User: How can a nanobody grip a surface that mixes charged side chains, exposed backbone and small nonpolar patches? That is the problem posed by the strands and loops of this site on a CspA-family cold shock protein from Pseudonocardiaceae.

The target sequence is: MDHMATANERVHRGKVLQWNEEDGWGIIESPTIDSPIWTHFSTIDPADPNTSPGGYRRLRVNEAVDVTVERAEQDGYHWRATWVKGAQETAS

The starting nanobody is: QVQLQESGGGLVQAGGSLRLSCAVSGISVSDVINYWYRQAPGKQRELVAIINKSGGTQYADSAKGRFTISRDNTKNTVYLQMDNLKPEDTAVYYCNALDSEWRYWGQGTQVTVSS

A model of the two together, with the target as the first chain:
């Protein structure tokens, strides 16, 4: 049965805490999400300026990001990113 | 309130063409990044095309050379022109828009390509 995954998604501001380039995943923290967010490279927006020319997508530790999430159990985490993009704003 | 409404899907023979439309209300298409995604039964949703605020475009490898994303600011509508369609293009196609606070989704439109 197809899941109706067409609900609009709130965008949260976060910061990249860890990024494992070898395995293509990392952890984002956001003040509006109550625990760390597990993030796979496949959810990185292709228009993200940090995407490598070869199509390899990565995030950088301490990078400010915009992220959407879902509640999910992933490797001991309770939130999983569904989309992430580098934030252009300099809000501190 | 922001709404996205796709239309233009249907049944088409392989080699044929379709143009999908995404009518946007509640926000200007010039203020968002617009995406087309698709999802075939039993498969994960995949990106097809992007048009950014300045009009720059990007495409998935499977769409390059066959699909064109565009937008008409006067009609507040985003389009996906799909040419040389193949059976593997069969999917529900979703319009998506990104502003600073939300990612908005349409309900999807079915495209079926028969051989």
């Amino acid at each position: 049965m197809d899941h109706m995954a067409t609900a609009n998604e709130r965008v949260h501001r976060g910061k990249v805490l860890q990024w494992n380039e070898e395995d293509g995943w990392g952890i984002i923290e956001s003040p509006t999400i109550d625990s760390p967010i597990w993030t796979h490279f496949s959810t990185i927006d292709p228009a993200d300026p940090n995407t490598s020319p070869g199509g390899y997508r990565r995030l950088r530790v301490n990078e400010a990001v915009d992220v959407t999430v879902e509640r999910a159990e992933q490797d001991g985490y309770h939130w999983r990113a569904t989309w992430v993009k580098g934030a252009q704003e300099t809000a501190s | 309130q922001v709404q996205l409404q796709e239309s233009g899907g249907g049944l088409v023979q392989a080699g044929g063409s379709l143009r999908l439309s995404c009518a946007v209300s509640g926000i200007s298409v010039s203020d968002v990044i617009n995406y087309w995604y698709r999802q075939a039964p039993g498969k994960q949703r995949e990106l097809v095309a992007i048009i950014n605020k300045s009009g720059g475009t990007q495409y998935a490898d499977s769409a390059k050379g066959r699909f064109t994303i565009s937008r008409d600011n006067t009609k507040n509508t985003v389009y996906l022109q799909m040419d040389n369609l193949k059976p593997e293009d069969t999917a529900v196609y979703y319009c998506n828009a990104l502003d600073s606070e939300w990612r908005y989704w349409g309900q999807g439109t079915q495209v079926t390509v028969s051989s």

Expert: Polar groups need partners to replace the water they lose, and nonpolar patches need a close fit. Every structure and outcome here is computed, not measured. Numbering runs sequentially along each chain, with no antibody scheme, and each mutant is compared with the parent sequence, the best design so far.

User: In the binder's CDR3, Glu101 pairs backbones with target Val11, and Tyr104 rests on target Asn8. Is E101L/Y104A deleterious to binding?

Expert: Yes, it is predicted to be deleterious. Leu101 keeps the backbone hydrogen bond, but Ala104 only grazes target Ala7 and Asn8. The nanobody shifts, and Asn8 engages binder Gln1 and Val2 while losing its bond to the backbone of binder Trp105. The missing ring may be responsible, though neither change is isolated.

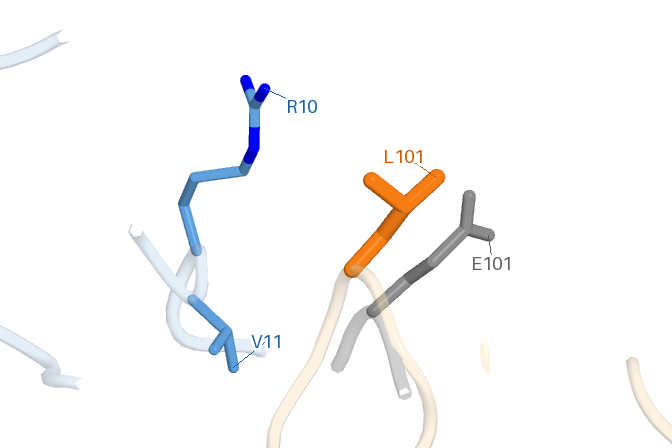
E101L beside target Arg10 and Val11, with the old side chain gray, the new one orange and target residues blue. Only one of the repeated predictions is pictured each time, with dashes for its possible hydrogen bonds; the discussion ignores those that don't recur across predictions.

User: Tyr35 in CDR1 lies against target Asp45 and hydrogen-bonds to it. Does Y35L undermine what the parent sequence does well?

Expert: Yes, it severely undermines predicted binding, and no reliable pose emerges. Leucine is shorter and has no hydroxyl, so it probably leaves the aspartate without a partner.

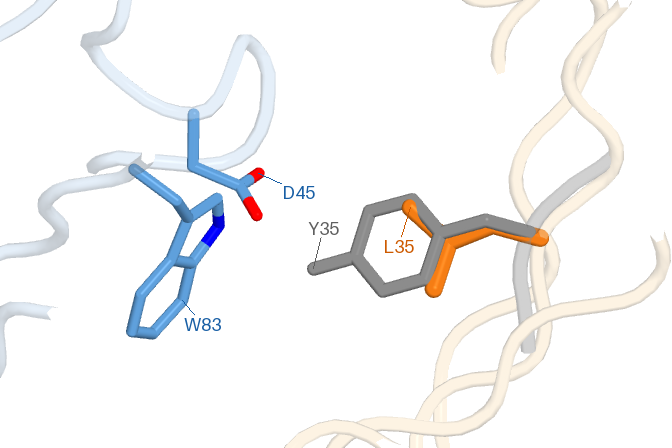
Y35L laid onto the parent sequence's pose, near target Asp45 and Trp83.

User: Asp99 in CDR3 only brushes target Val11. Is the D99F mutant worse at binding?

Expert: No, they are comparable in the predictions, so the parent sequence stays. Phe99 finds no stable contact. Elsewhere, binder Gln58 bonds to target Pro46's backbone, binder Glu101 forms a salt bridge with target Arg10, and binder Trp105 meets target Glu9, all without net benefit.

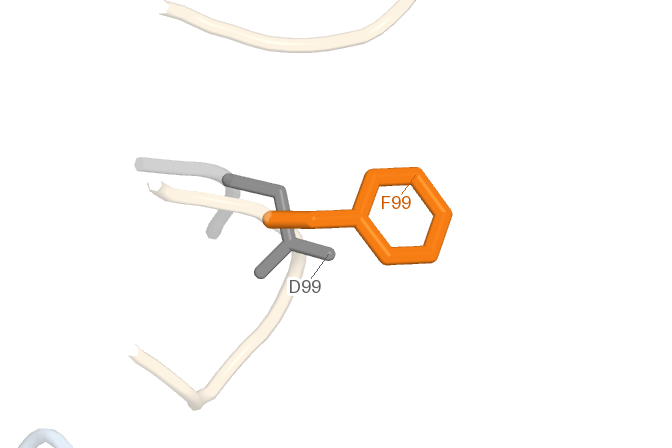
D99F, with no target residue near enough to draw.

User: Returning to binder Tyr104, which sits against target Asn8, does Y104I bring about stronger binding?

Expert: No, modelled binding matches the parent sequence, which is retained. Ile104 also covers Asn8, suggesting that this contact needs bulk more than aromaticity.

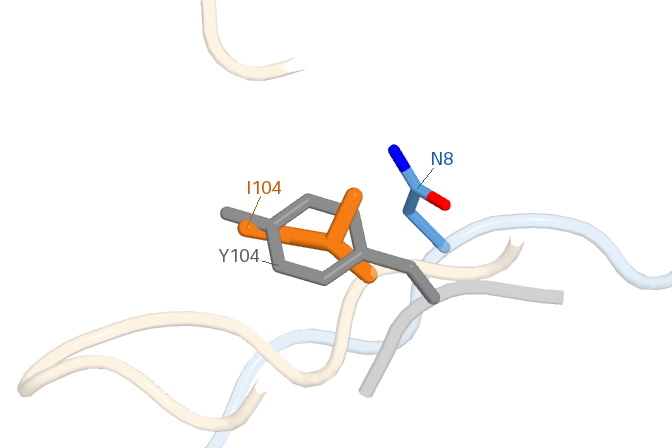
Y104I beside target Asn8.

User: Arg103 in CDR3 pairs backbones with target Glu9, forms a salt bridge with it, and lies across target Thr68 and Trp83. Is R103G deleterious?

Expert: Yes, it is predicted to be highly deleterious, with no dependable pose. Glycine removes both the charge and the packing surface, and may also loosen the paired backbone.

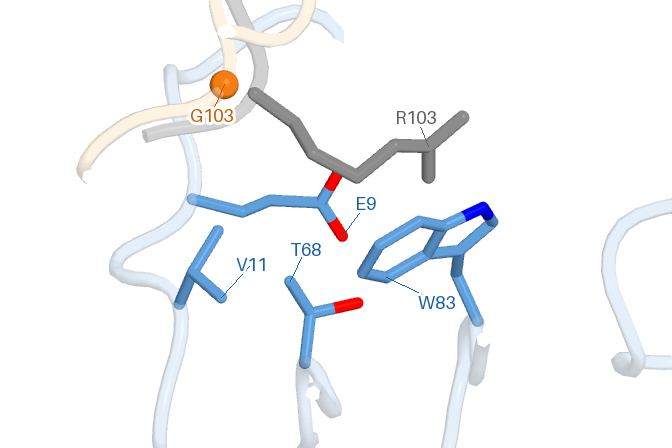
R103G laid onto the parent sequence's pose, near target Glu9, Val11, Thr68 and Trp83.

User: Next to binder Glu101 and its backbone bond to target Val11, binder Trp102 covers target Asn8, Glu9 and Arg10. Does E101I/W102D undermine the interface?

Expert: Yes, computed binding suffers greatly, and the nanobody cannot be placed with confidence. Replacing a broad ring with a negative charge near Glu9 is a plausible cause, but E101I may contribute.

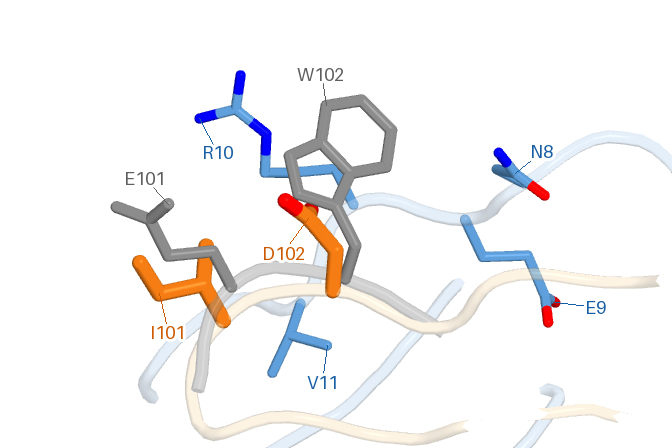
E101I/W102D laid onto the parent sequence's pose, near target Asn8, Glu9, Arg10 and Val11.

User: Suppose binder Arg103, which contacts target Glu9, Thr68 and Trp83, becomes aromatic. Is the R103Y mutant worse at binding?

Expert: Yes, far worse by prediction, and its pose is unresolved. Bulk alone seems insufficient, perhaps because tyrosine has neither arginine's charge nor its flexible reach.

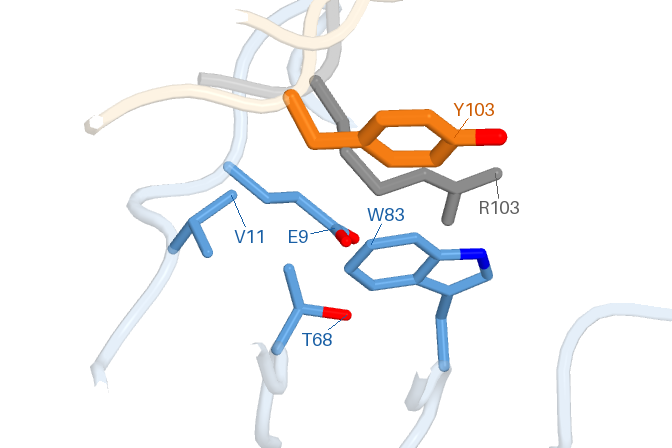
R103Y among target Glu9, Val11, Thr68 and Trp83.

User: Ser100 in CDR3 skims target Val11. Does S100N/R103F, which also replaces the arginine paired with target Glu9, bring about stronger binding?

Expert: No, predicted binding weakens sharply, leaving no trustworthy pose. The single changes at 103 suggest that losing arginine is enough to explain this; the effect of Asn100 is unknown.

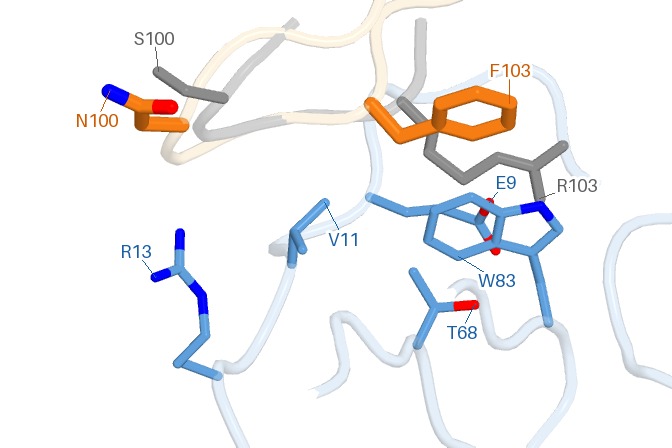
S100N/R103F with target Glu9, Val11, Arg13, Thr68 and Trp83.

User: Binder Asp99 and Ser100 both make only glancing contact with target Val11. Is D99S/S100K deleterious?

Expert: No, it is predicted to be advantageous, and this mutant becomes the parent sequence. Both positions still graze Val11, and Lys100 just reaches target Glu89. Such light contacts explain little, though the pair's more positive charge may suit nearby acidic groups.

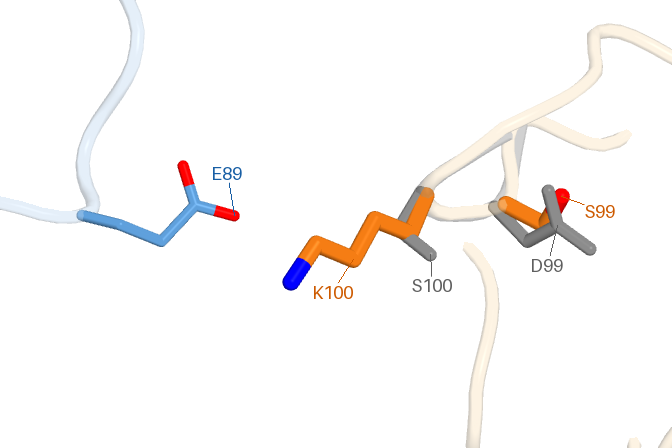
D99S/S100K near target Glu89.

User: In this new parent sequence, binder Tyr35 still touches and hydrogen-bonds to target Asp45. Does Y35L undermine binding here?

Expert: Yes, the predicted loss is again large, with no credible pose. The altered CDR3 apparently cannot compensate for the missing ring and hydroxyl.

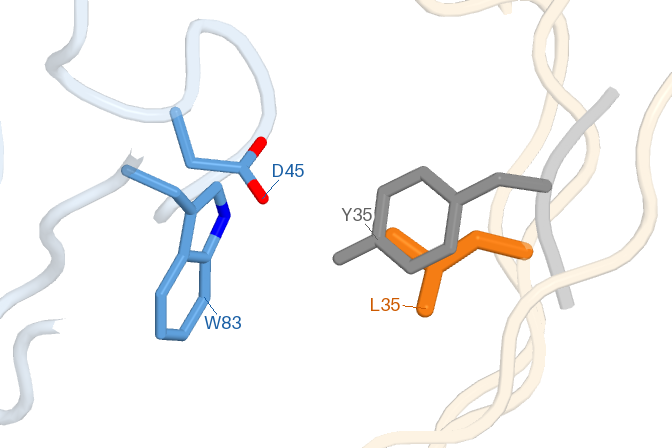
Y35L near target Asp45 and Trp83.

User: Gln58 in CDR2 leans on target Ala47. Is the Q58N mutant worse at binding?

Expert: No, the two are computed to be comparable, and Gln58 stays. The shorter asparagine scarcely reaches Ala47, so glutamine's contact probably contributes little.

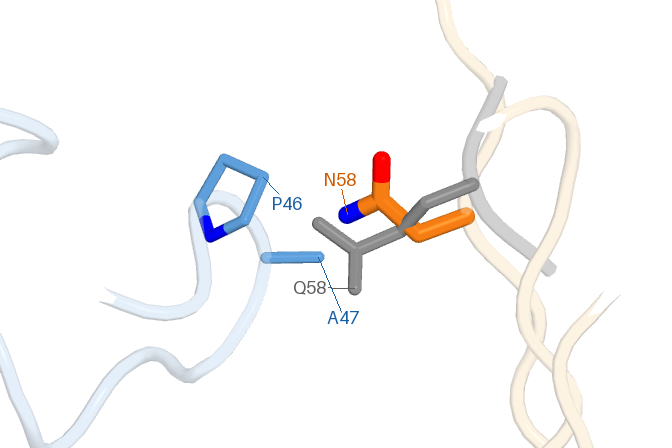
Q58N beside target Pro46 and Ala47.

User: Does Q58W, at that same contact with target Ala47, bring about stronger binding?

Expert: Yes, stronger binding is predicted, and Q58W joins the parent sequence. Trp58 spans target Pro46 as well as Ala47. Its flat indole likely shields this nonpolar stretch of loop from water, and aromatic rings generally pair well with proline.

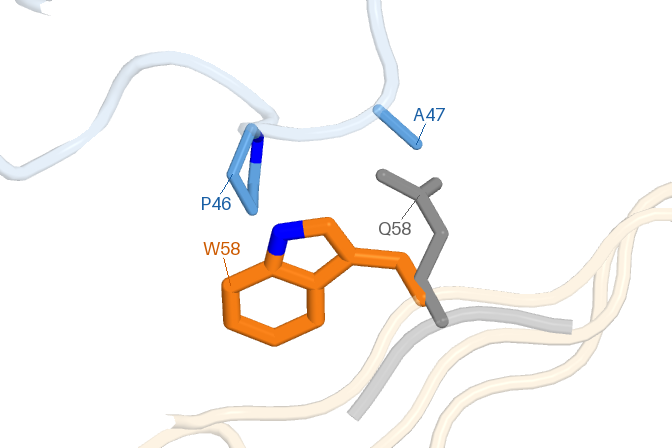
Q58W beside target Pro46 and Ala47.

User: Ile33 in CDR1 lightly touches target Lys85. Is I33L deleterious?

Expert: Yes, deleterious according to the predictions. Leu33 touches Lys85 just as lightly, so the contacts do not explain the loss.

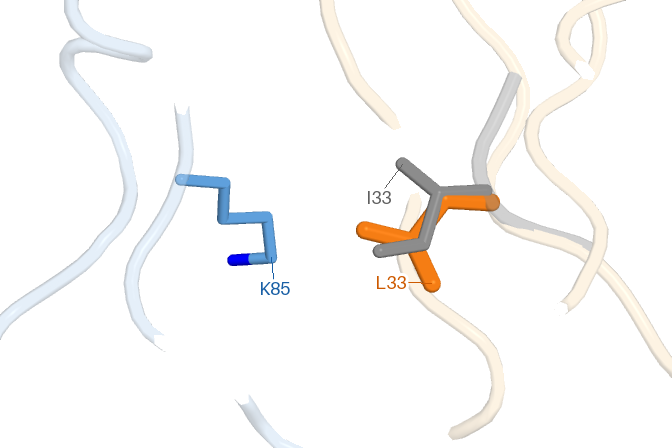
I33L near target Lys85.

User: Binder Trp58 now covers target Pro46 and Ala47. Does W58I undermine what the parent sequence does well?

Expert: Yes, it undermines modelled binding. Ile58 keeps Ala47 but loses Pro46. Together with glutamine and asparagine, this suggests that the benefit comes from being broad enough to reach the proline, beyond simply being nonpolar.

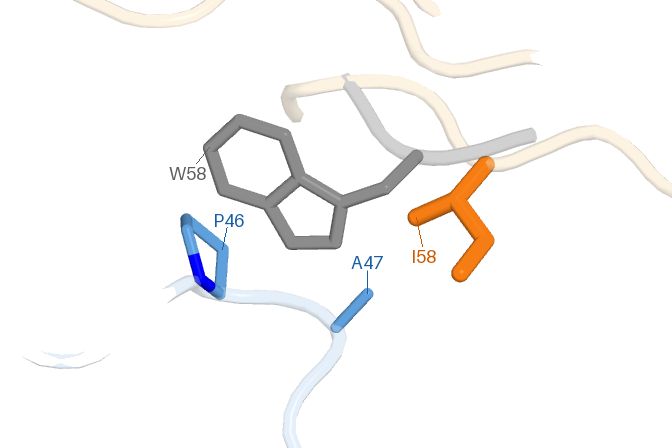
W58I beside target Pro46 and Ala47.

User: Ile50 in CDR2 rests on target Pro46, while binder Arg103 engages target Glu9, Thr68 and Trp83. Is the I50F/R103K mutant worse at binding?

Expert: Yes, it is expected to be worse. Lys103 keeps the backbone bond and the Trp83 contact, but loses the salt bridge and Thr68. Phe50 reaches target Pro46 and Ala47, while binder Trp58 loses Ala47. Lysine may lack the geometry of arginine's guanidinium, or the two rings may compete; these effects cannot be separated.

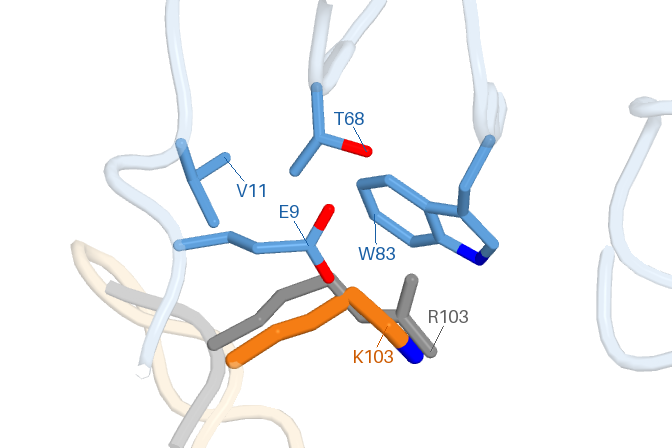
R103K among target Glu9, Val11, Thr68 and Trp83.

User: Leu98 in CDR3 sits against target Trp83 and Gln88. Does L98V bring about stronger binding?

Expert: Yes, computed binding strengthens, and L98V is carried forward. Val98 keeps only Trp83, but binder Ile33 now settles against target Lys85, and binder Arg103 adds packing against target Glu9 and a hydrogen bond to target Thr82. The smaller side chain may let its neighbors approach more closely.

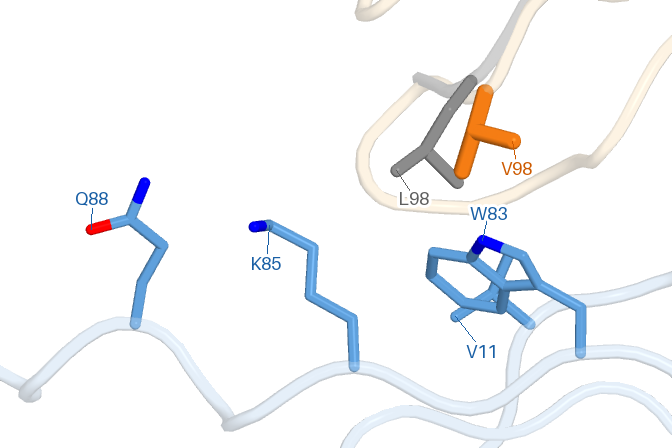
L98V with target Val11, Trp83, Lys85 and Gln88.

User: Binder Ser99 grazes target Val11, and binder Arg103 now contacts target Glu9, Thr68, Thr82 and Trp83. Is S99T/R103T deleterious?

Expert: Yes, severely so in the predictions, with no reliable pose. A short, neutral threonine probably cannot replace arginine's network, although S99T may share the blame.

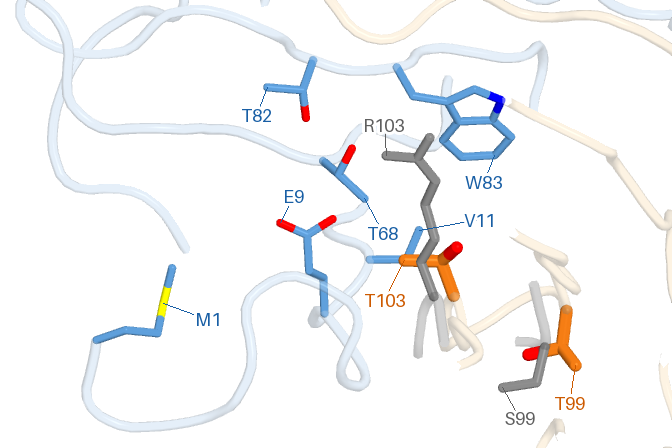
S99T/R103T with target Met1, Glu9, Val11, Thr68, Thr82 and Trp83.

User: Which design comes out best overall?

Expert: The Q58W/L98V/D99S/S100K mutant is predicted to bind far better than the starting nanobody, with moderate confidence in its modelled interface.

Its sequence is: QVQLQESGGGLVQAGGSLRLSCAVSGISVSDVINYWYRQAPGKQRELVAIINKSGGTWYADSAKGRFTISRDNTKNTVYLQMDNLKPEDTAVYYCNAVSKEWRYWGQGTQVTVSS

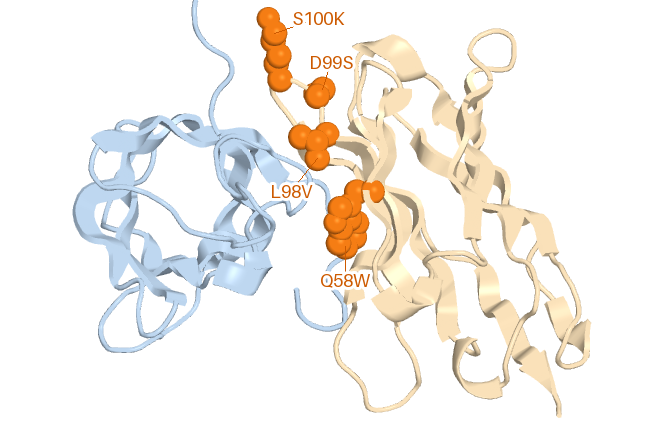
The whole final complex, with the target pale blue, the binder pale orange and side chains that differ from the start as orange spheres.

User: What does this target want from a binder?

Expert: The predictions favor a CDR3 that pairs its backbone, at 101 and 103, with target Val11 and Glu9. Arginine at 103 combines charge, reach and hydrogen bonding, while binder Tyr35 supplies hydrogen bonds to target Asp45 and Trp83.

Around these anchors, they favor a broad aromatic at binder 58, joining binder Leu47 and Ile50 on target Pro46, and a compact valine at 98 against target Trp83. They also favor isoleucine at 33 and the more positive Ser99/Lys100 pair. Binder Trp102, a bulky residue at 104 and framework Trp105 cover the target around Asn8.

They argue against replacing binder Arg103, putting leucine at 33 or 35, or trading Trp58 for isoleucine. Aspartate at 102 and alanine at 104 also look risky, though each appears only alongside another change.